Side-chain replacements in a minibinder against a HIT domain-containing protein

The starting design is a 93-residue minibinder that lies along an exposed strand and a neighbouring helix of its target, a HIT domain-containing protein from the Parcubacteria group. All structures and outcomes described here are computed, and none is measured.

Target sequence: MLYTDFLKEMKECPFCDTTQRIILKNDRAFMTYSLAPYHKHHLLVIPHQHVVSYLDLNQSENEDILKLLKIGMEMMVKLGYTSSSILVRDGDVSNKSIAHLHYHIIPNIKIGDLDHYGESRRIMTEDEISETLSEINRVYKKLEIQE

Starting binder sequence: RRSRRRSAAEQLRRARDFPDDGPYLVVVFESYQKGKKPTEEQQQRMLQFMESIAAAAAARGFNVIPIINLDNHDPAFRALLERKQEELQAASQ

The predicted pose of the binder on its target:
């Protein structure tokens, strides 16, 4: 299924009620995986509150988002990536697929036109999701041990 | 019009030309919001958040490459973000 076909079928905000796809969470934000990734380890950090602009986040939300972004950075290091990108888009709904604000963490993406890496995006299969989650959980356990 | 498009594309292309001997983290803030002026508190909160991300990345061994792509943002706020971008780039060296 292509990502564009998934969006046509979508009827509700996928981030407002996504408890079954949470990797980590805190009081004001959660980490999940991208359903239509640019890279198999493409992660998202998302405020629990449905906000559209990063200007509408309060300080406590920013702090909680930052905590998960830090863990995501550490995951990229433990996965062995020498380059990663954190991306956030703010603005008109026509300029983003999902209005609910979300921070992207994407390993191994070439710097430049971030929307045109050269491949069509598709929804991951259940097997791809399971493999991705297994790899993420393994590196997260290593981070917990080092504490 | 077209010069503004090339300017944004040039910023992204400039980031592509950084050495690939990492580890590095590209931090991208994009906005396509037309003309809305944020409050002073919103501006300072956002500037502080950018600093916090850059500091967190640097503490984890990343060379930080900040990119601001704000074609439709309030001009005064855009200028503050671009100045912050320059400060963060200088501090990461």
């Amino acid at each position: 299924m292509l990502y564009t076909d998934f969006l046509k079928e979508m009827k509700e905000c996928p981030f407002c009620d996504t408890t079954q796809r949470i990797i980590l969470k805190n009081d004001r934000a959660f980490m999940t995986y991208s359903l239509a990734p640019y890279h198999k380890h493409h992660l998202l950090v998302i405020p629990h509150q449905h906000v559209v602009s990063y200007l509408d986040l309060n300080q406590s939300e920013n702090e909680d988002i930052l905590k998960l972004l830090k863990i995501g950075m550490e995951m990229m290091v433990k996965l062995g990536y020498t380059s990663s990108s954190i991306l956030v888009r703010d603005g008109d709904v026509s300029n983003k697929s999902i209005a609910h604000l979300h921070y992207h963490i994407i390993p191994n993406i070439k710097i430049g036109d971030l929307d045109h890496y050269g491949e069509s995006r598709r929804i991951m299969t259940e097997d791809e999701i399971s493999e991705t989650l297994s790899e993420i959980n393994r590196v997260y356990k290593k981070l917990e041990i080092q504490e | 019009r077209r010069s503004r498009r090339r300017s944004a594309a040039e910023q992204l292309r400039r980031a592509r030309d950084f050495p690939d001997d990492g580890p590095y983290l590209v931090v991208v803030f994009e906005s396509y919001q037309k003309g809305k002026k944020p409050t002073e508190e919103q501006q300072q909160r956002m500037l502080q958040f950018m600093e916090s991300i850059a500091a967190a990345a640097a503490a984890r061994g990343f060379n930080v490459i900040p990119i601001i792509n704000l074609d439709n943002h309030d001009p005064a706020f855009r200028a503050l973000l671009e100045r912050k971008q320059e400060e963060l780039q200088a501090a990461s060296q």

The binder's first strand, from Y24 to Y32, pairs through backbone hydrogen bonds with target residues T82 to D90. Its second helix covers the target surface from Y54 to E74, and its first helix rests near target I111 and G112. Each mutant is made from and compared with the incumbent, the best design so far.

Y24F ranks about the same as the starting design. Either residue bonds to target T82 and S84 through its backbone, which suggests that the tyrosine hydroxyl is dispensable.

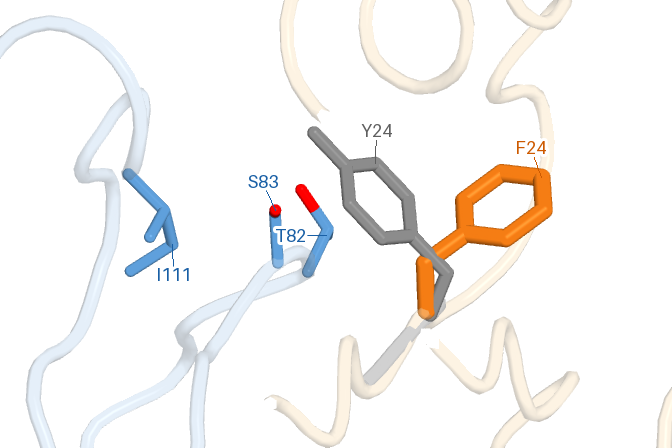
Y24F beside target T82, S83 and I111, with the old side chain gray, the new one orange and target residues blue. Here and below, any dashes link polar atoms that lie close in one sampled model; only those that persist from model to model count as bonds in the text.

Y32V leaves predicted binding essentially unchanged. Valine preserves the backbone bond to target D90 and the contact with N95, so neither appears to need an aromatic ring.

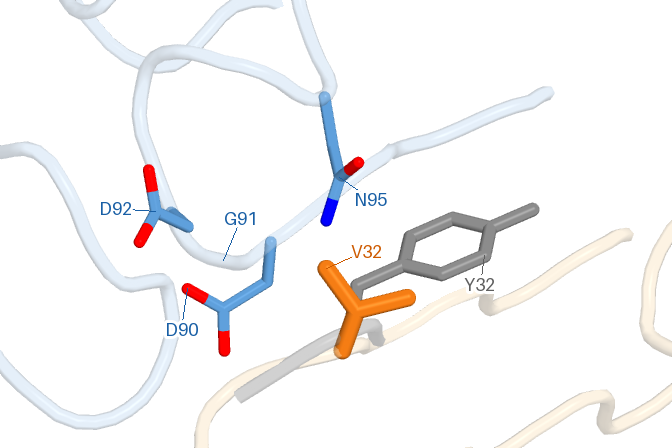
Y32V near target D90, D92 and N95.

I53G ranks far worse. Isoleucine sits against target L69, whereas the glycine mutant cannot be placed reliably on the target. Glycine removes a hydrophobic side chain and tends to destabilize helices, and either effect could be responsible.

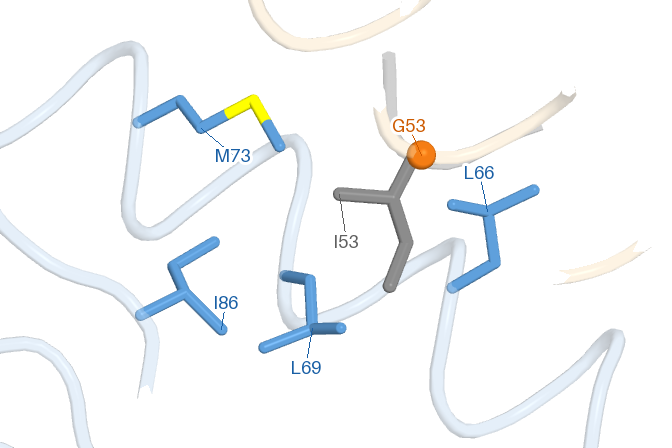
I53G overlaid on the incumbent's pose, with target L66, L69, M73 and I86.

Together, L12T and F49W are predicted to weaken binding. Threonine keeps leucine's contact with target G112. Phenylalanine nestles among target N62, I65, L66 and Y103, but tryptophan retains only Y103. The larger ring may fit poorly, although its effect is not isolated.

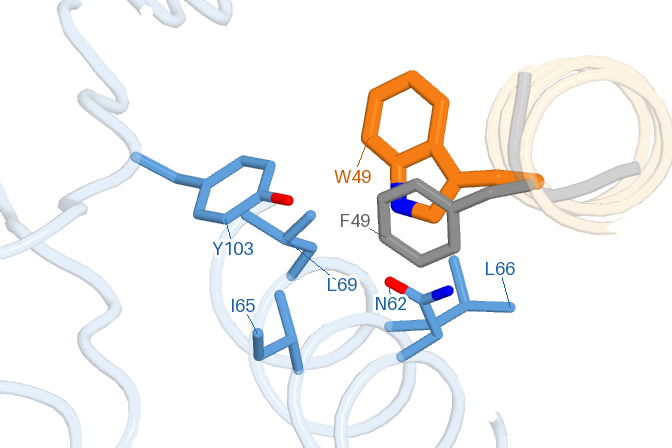
F49W among target N62, I65, L66 and Y103.

F29Y ranks better and becomes the incumbent. The ring stays against target V88 and loses Y54, while binder V27 gains target I86 and binder L12 leaves G112. These shifts do not clearly explain the gain, and the added hydroxyl shows no hydrogen bond to the target.

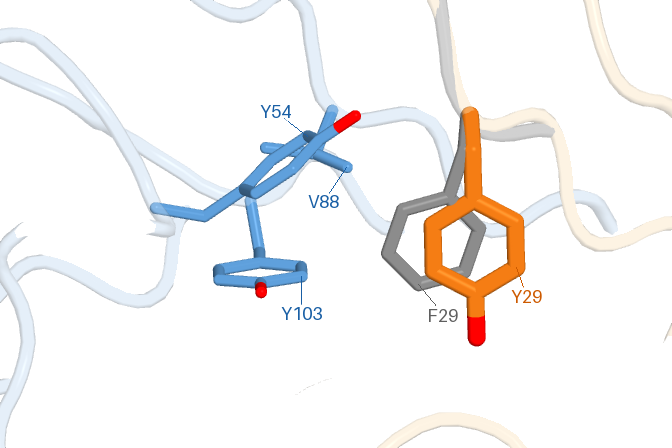
F29Y with target Y54, V88 and Y103.

The pair V28L and Y32N is predicted to strengthen binding, and both replacements are carried forward. Leucine keeps valine's strand pairing and contact with target L87, and its longer side chain also reaches I111. Where the incumbent's Y32 only touches target N95, asparagine forms backbone bonds with D90 and D92 and lies against D92 and V93. Added hydrophobic contact, extended pairing or both could account for the improvement.

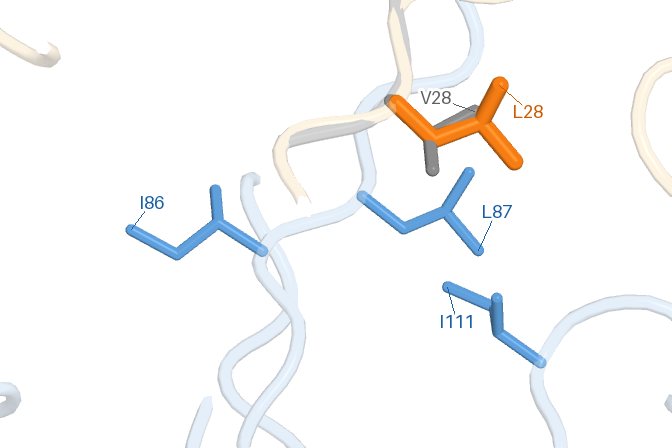
V28L beside target I86, L87 and I111.

L25M with S52H ranks level with the incumbent and is not retained. Methionine exchanges target S85 for M73 while keeping S84 and I86, and histidine meets target L66 as serine does.

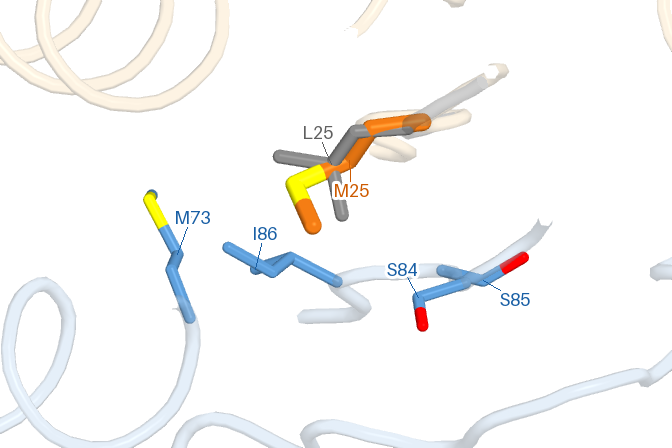
L25M with target M73, S84, S85 and I86.

A mutant combining L25G and A56R is predicted to bind far worse, and its placement is uncertain. In the incumbent, L25 covers target S84 to I86 and A56 sits against K70 and M73. Glycine may leave a cavity and loosen the strand, or arginine may crowd the target helix.

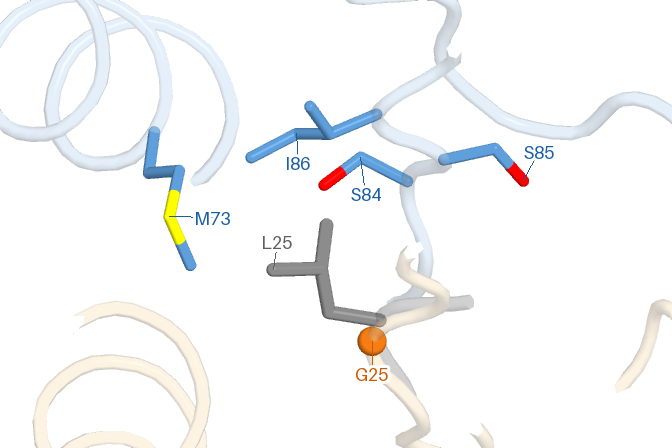
L25G alongside target M73 and S84 to I86.

Q33W with R45S ranks worse. Tryptophan keeps target L55 and D90 but lacks glutamine's hydrogen bond to S53. Serine gives up arginine's bond to the target L57 backbone and its contacts with N58 and Q59, bonding instead to Y54 and N62. The new interactions apparently fail to repay those lost.

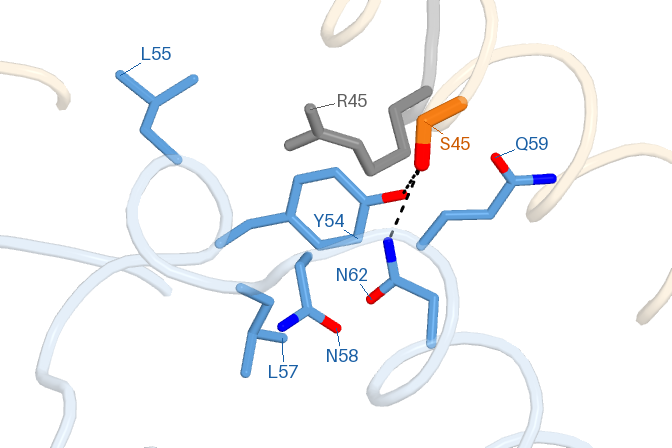
R45S near target Y54, L57, N58, Q59 and N62.

K34R makes no appreciable difference to the ranking, so lysine stays. Both side chains touch target D92, and arginine adds a salt bridge, which may be worth little on a loop where water competes for the charges.

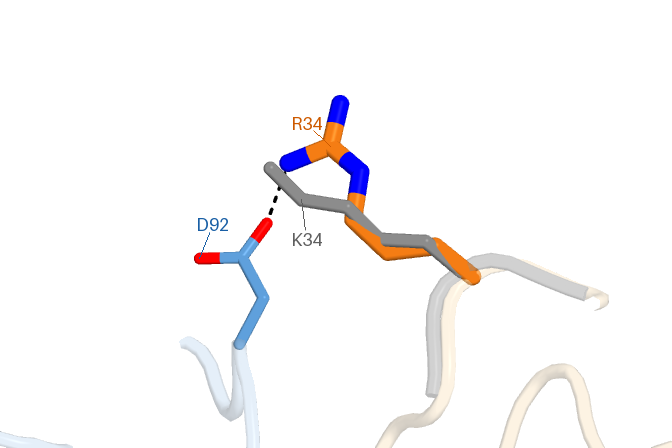
K34R beside target D92.

Q33R is predicted to weaken binding. Arginine maintains the contacts with target S53 and L55 and turns the hydrogen bond to D90 into a salt bridge. The contacts alone do not explain the decline.

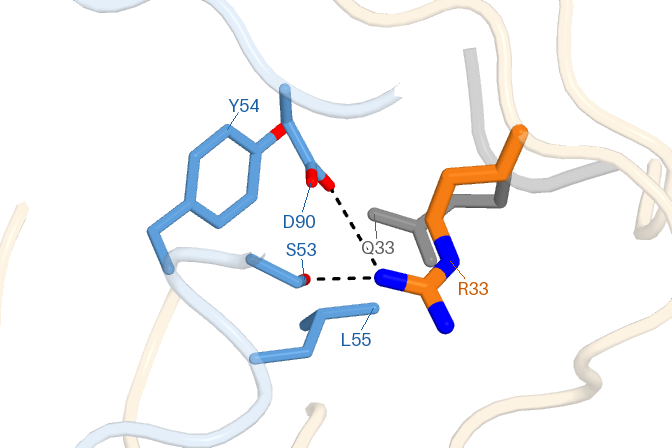
Q33R with target S53, L55 and D90.

With A57V, the design ranks far worse. Valine still touches target M73, but binder A56 loses that residue, and binder V27 and E30 lose target I86 and L87, respectively. The branched side chain probably needs more room than is available, disturbing both helix and strand.

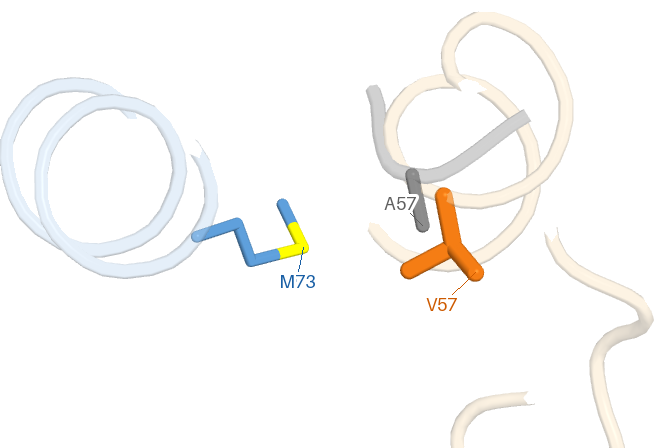
A57V against target M73.

A9E combined with the reversion Y29F is predicted to bind worse. Glutamate loses alanine's contact with target G112 and finds no stable partner. Phenylalanine stays on target V88, but binder V27 parts from I86. This agrees with the earlier preference for tyrosine, though A9E may share the cost.

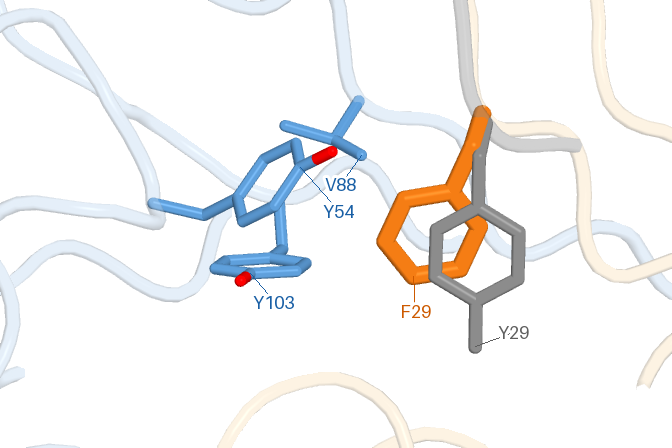
Y29F with target Y54, V88 and Y103.

Y24H and F49Y together rank worse. Histidine preserves the backbone bonds to target T82 and S84, whereas tyrosine keeps L66 and Y103 but loses N62 and I65. A hydroxyl may be unwelcome in this largely hydrophobic site, although a contribution from histidine cannot be excluded.

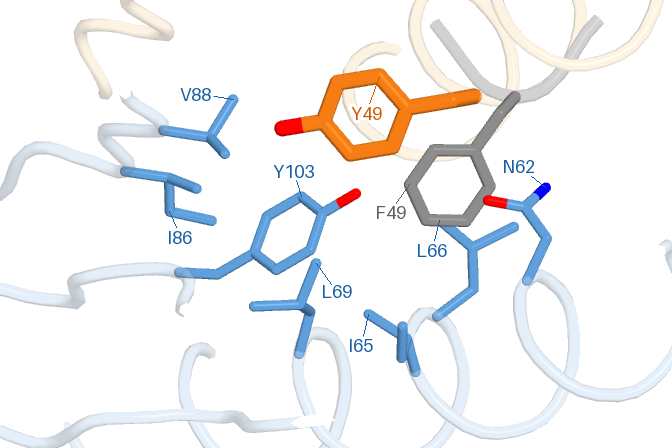
F49Y among target N62, I65, L66 and Y103.

Predicted binding weakens with F62W. Phenylalanine spans target M73 and V77, while tryptophan contacts V77, S83 and S84. Binder A56, A57 and R60 also lose M73, suggesting that the bulkier ring disrupts the packing around this methionine.

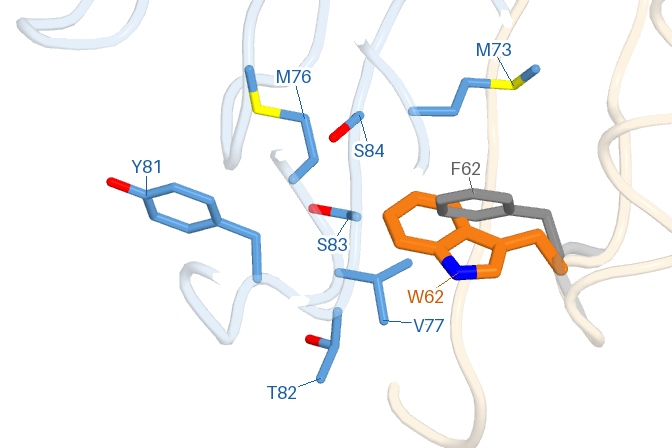
F62W near target M73, V77, S83 and S84.

The mutant carrying N32K and R60Q ranks worse. Lysine keeps target V93 but loses the backbone bonds to D90 and D92. Glutamine replaces arginine's salt bridge to target E74 with a hydrogen bond and no longer reaches K70 or M73. Either set of losses could matter.

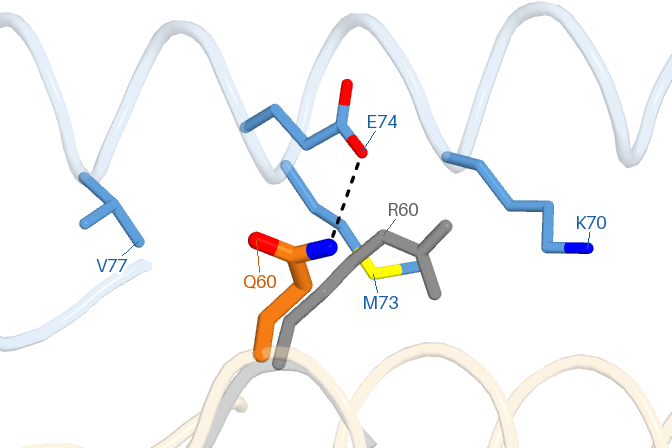
R60Q with target K70, M73 and E74.

R13L ranks about equal to the incumbent and is set aside. Arginine has no persistent target partner, whereas leucine touches I111 and binder R14 gains G112. These additions seem too peripheral to help.

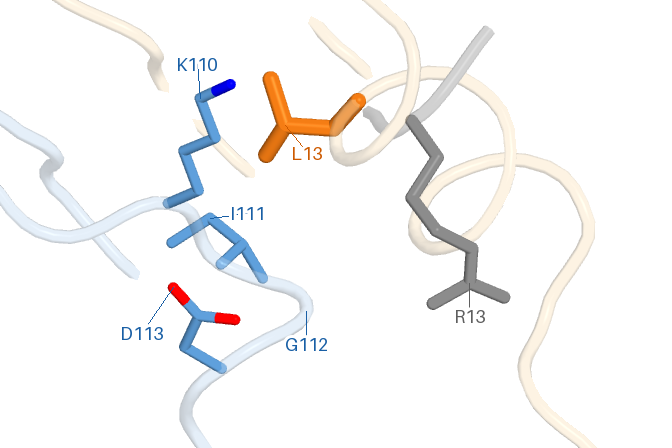
R13L near target K110 to D113.

R16M is predicted to bind about as well as the incumbent, which stays in place. Methionine keeps the contact with target K110 but cannot form arginine's salt bridge to D113, so that bridge appears to contribute little.

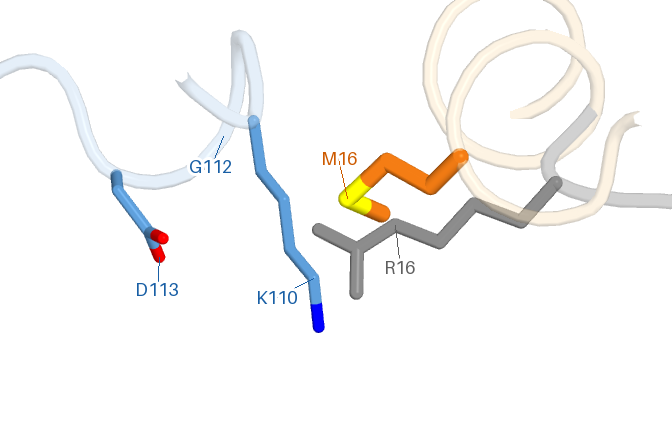
R16M beside target K110, G112 and D113.

The best design overall carries V28L, F29Y and Y32N. It ranks far better than the starting design, and its interface is predicted with confidence.

Final binder sequence: RRSRRRSAAEQLRRARDFPDDGPYLVVLYESNQKGKKPTEEQQQRMLQFMESIAAAAAARGFNVIPIINLDNHDPAFRALLERKQEELQAASQ

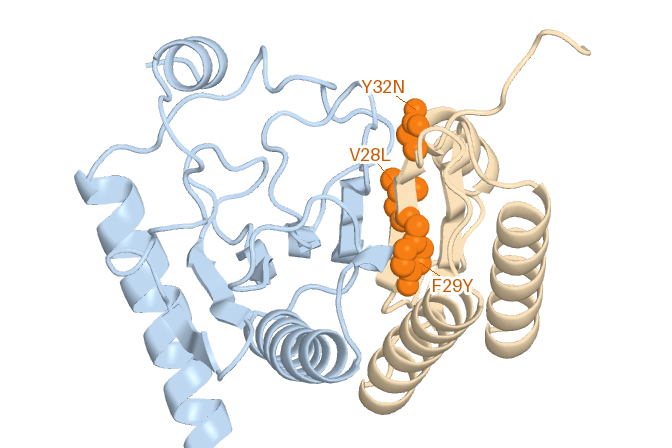
The final complex, with the target pale blue, the binder pale orange and side chains that differ from the start as orange spheres.

The predictions favor a binder whose strand pairs with the target from T82 through D92. On that strand they prefer tyrosine at position 29 and, as a pair, leucine at 28 reaching target I111 and asparagine at 32 extending the backbone bonding. Just beyond it, neutral glutamine at 33 suits target S53 and D90 better than arginine does. Along the target helix, the favored binder has a hydrophobic isoleucine at 53, a small alanine at 57 and phenylalanine at 62. Evidence from paired replacements also supports keeping binder F49, A56, R45 and R60, and a sizeable hydrophobic residue at 25.

The changes to avoid are glycine at packed positions and added bulk around target M73, and probably larger or more polar rings at binder position 49. New salt bridges from the loop after the strand and extra contacts from the first helix bring no predicted benefit in the mutants tried.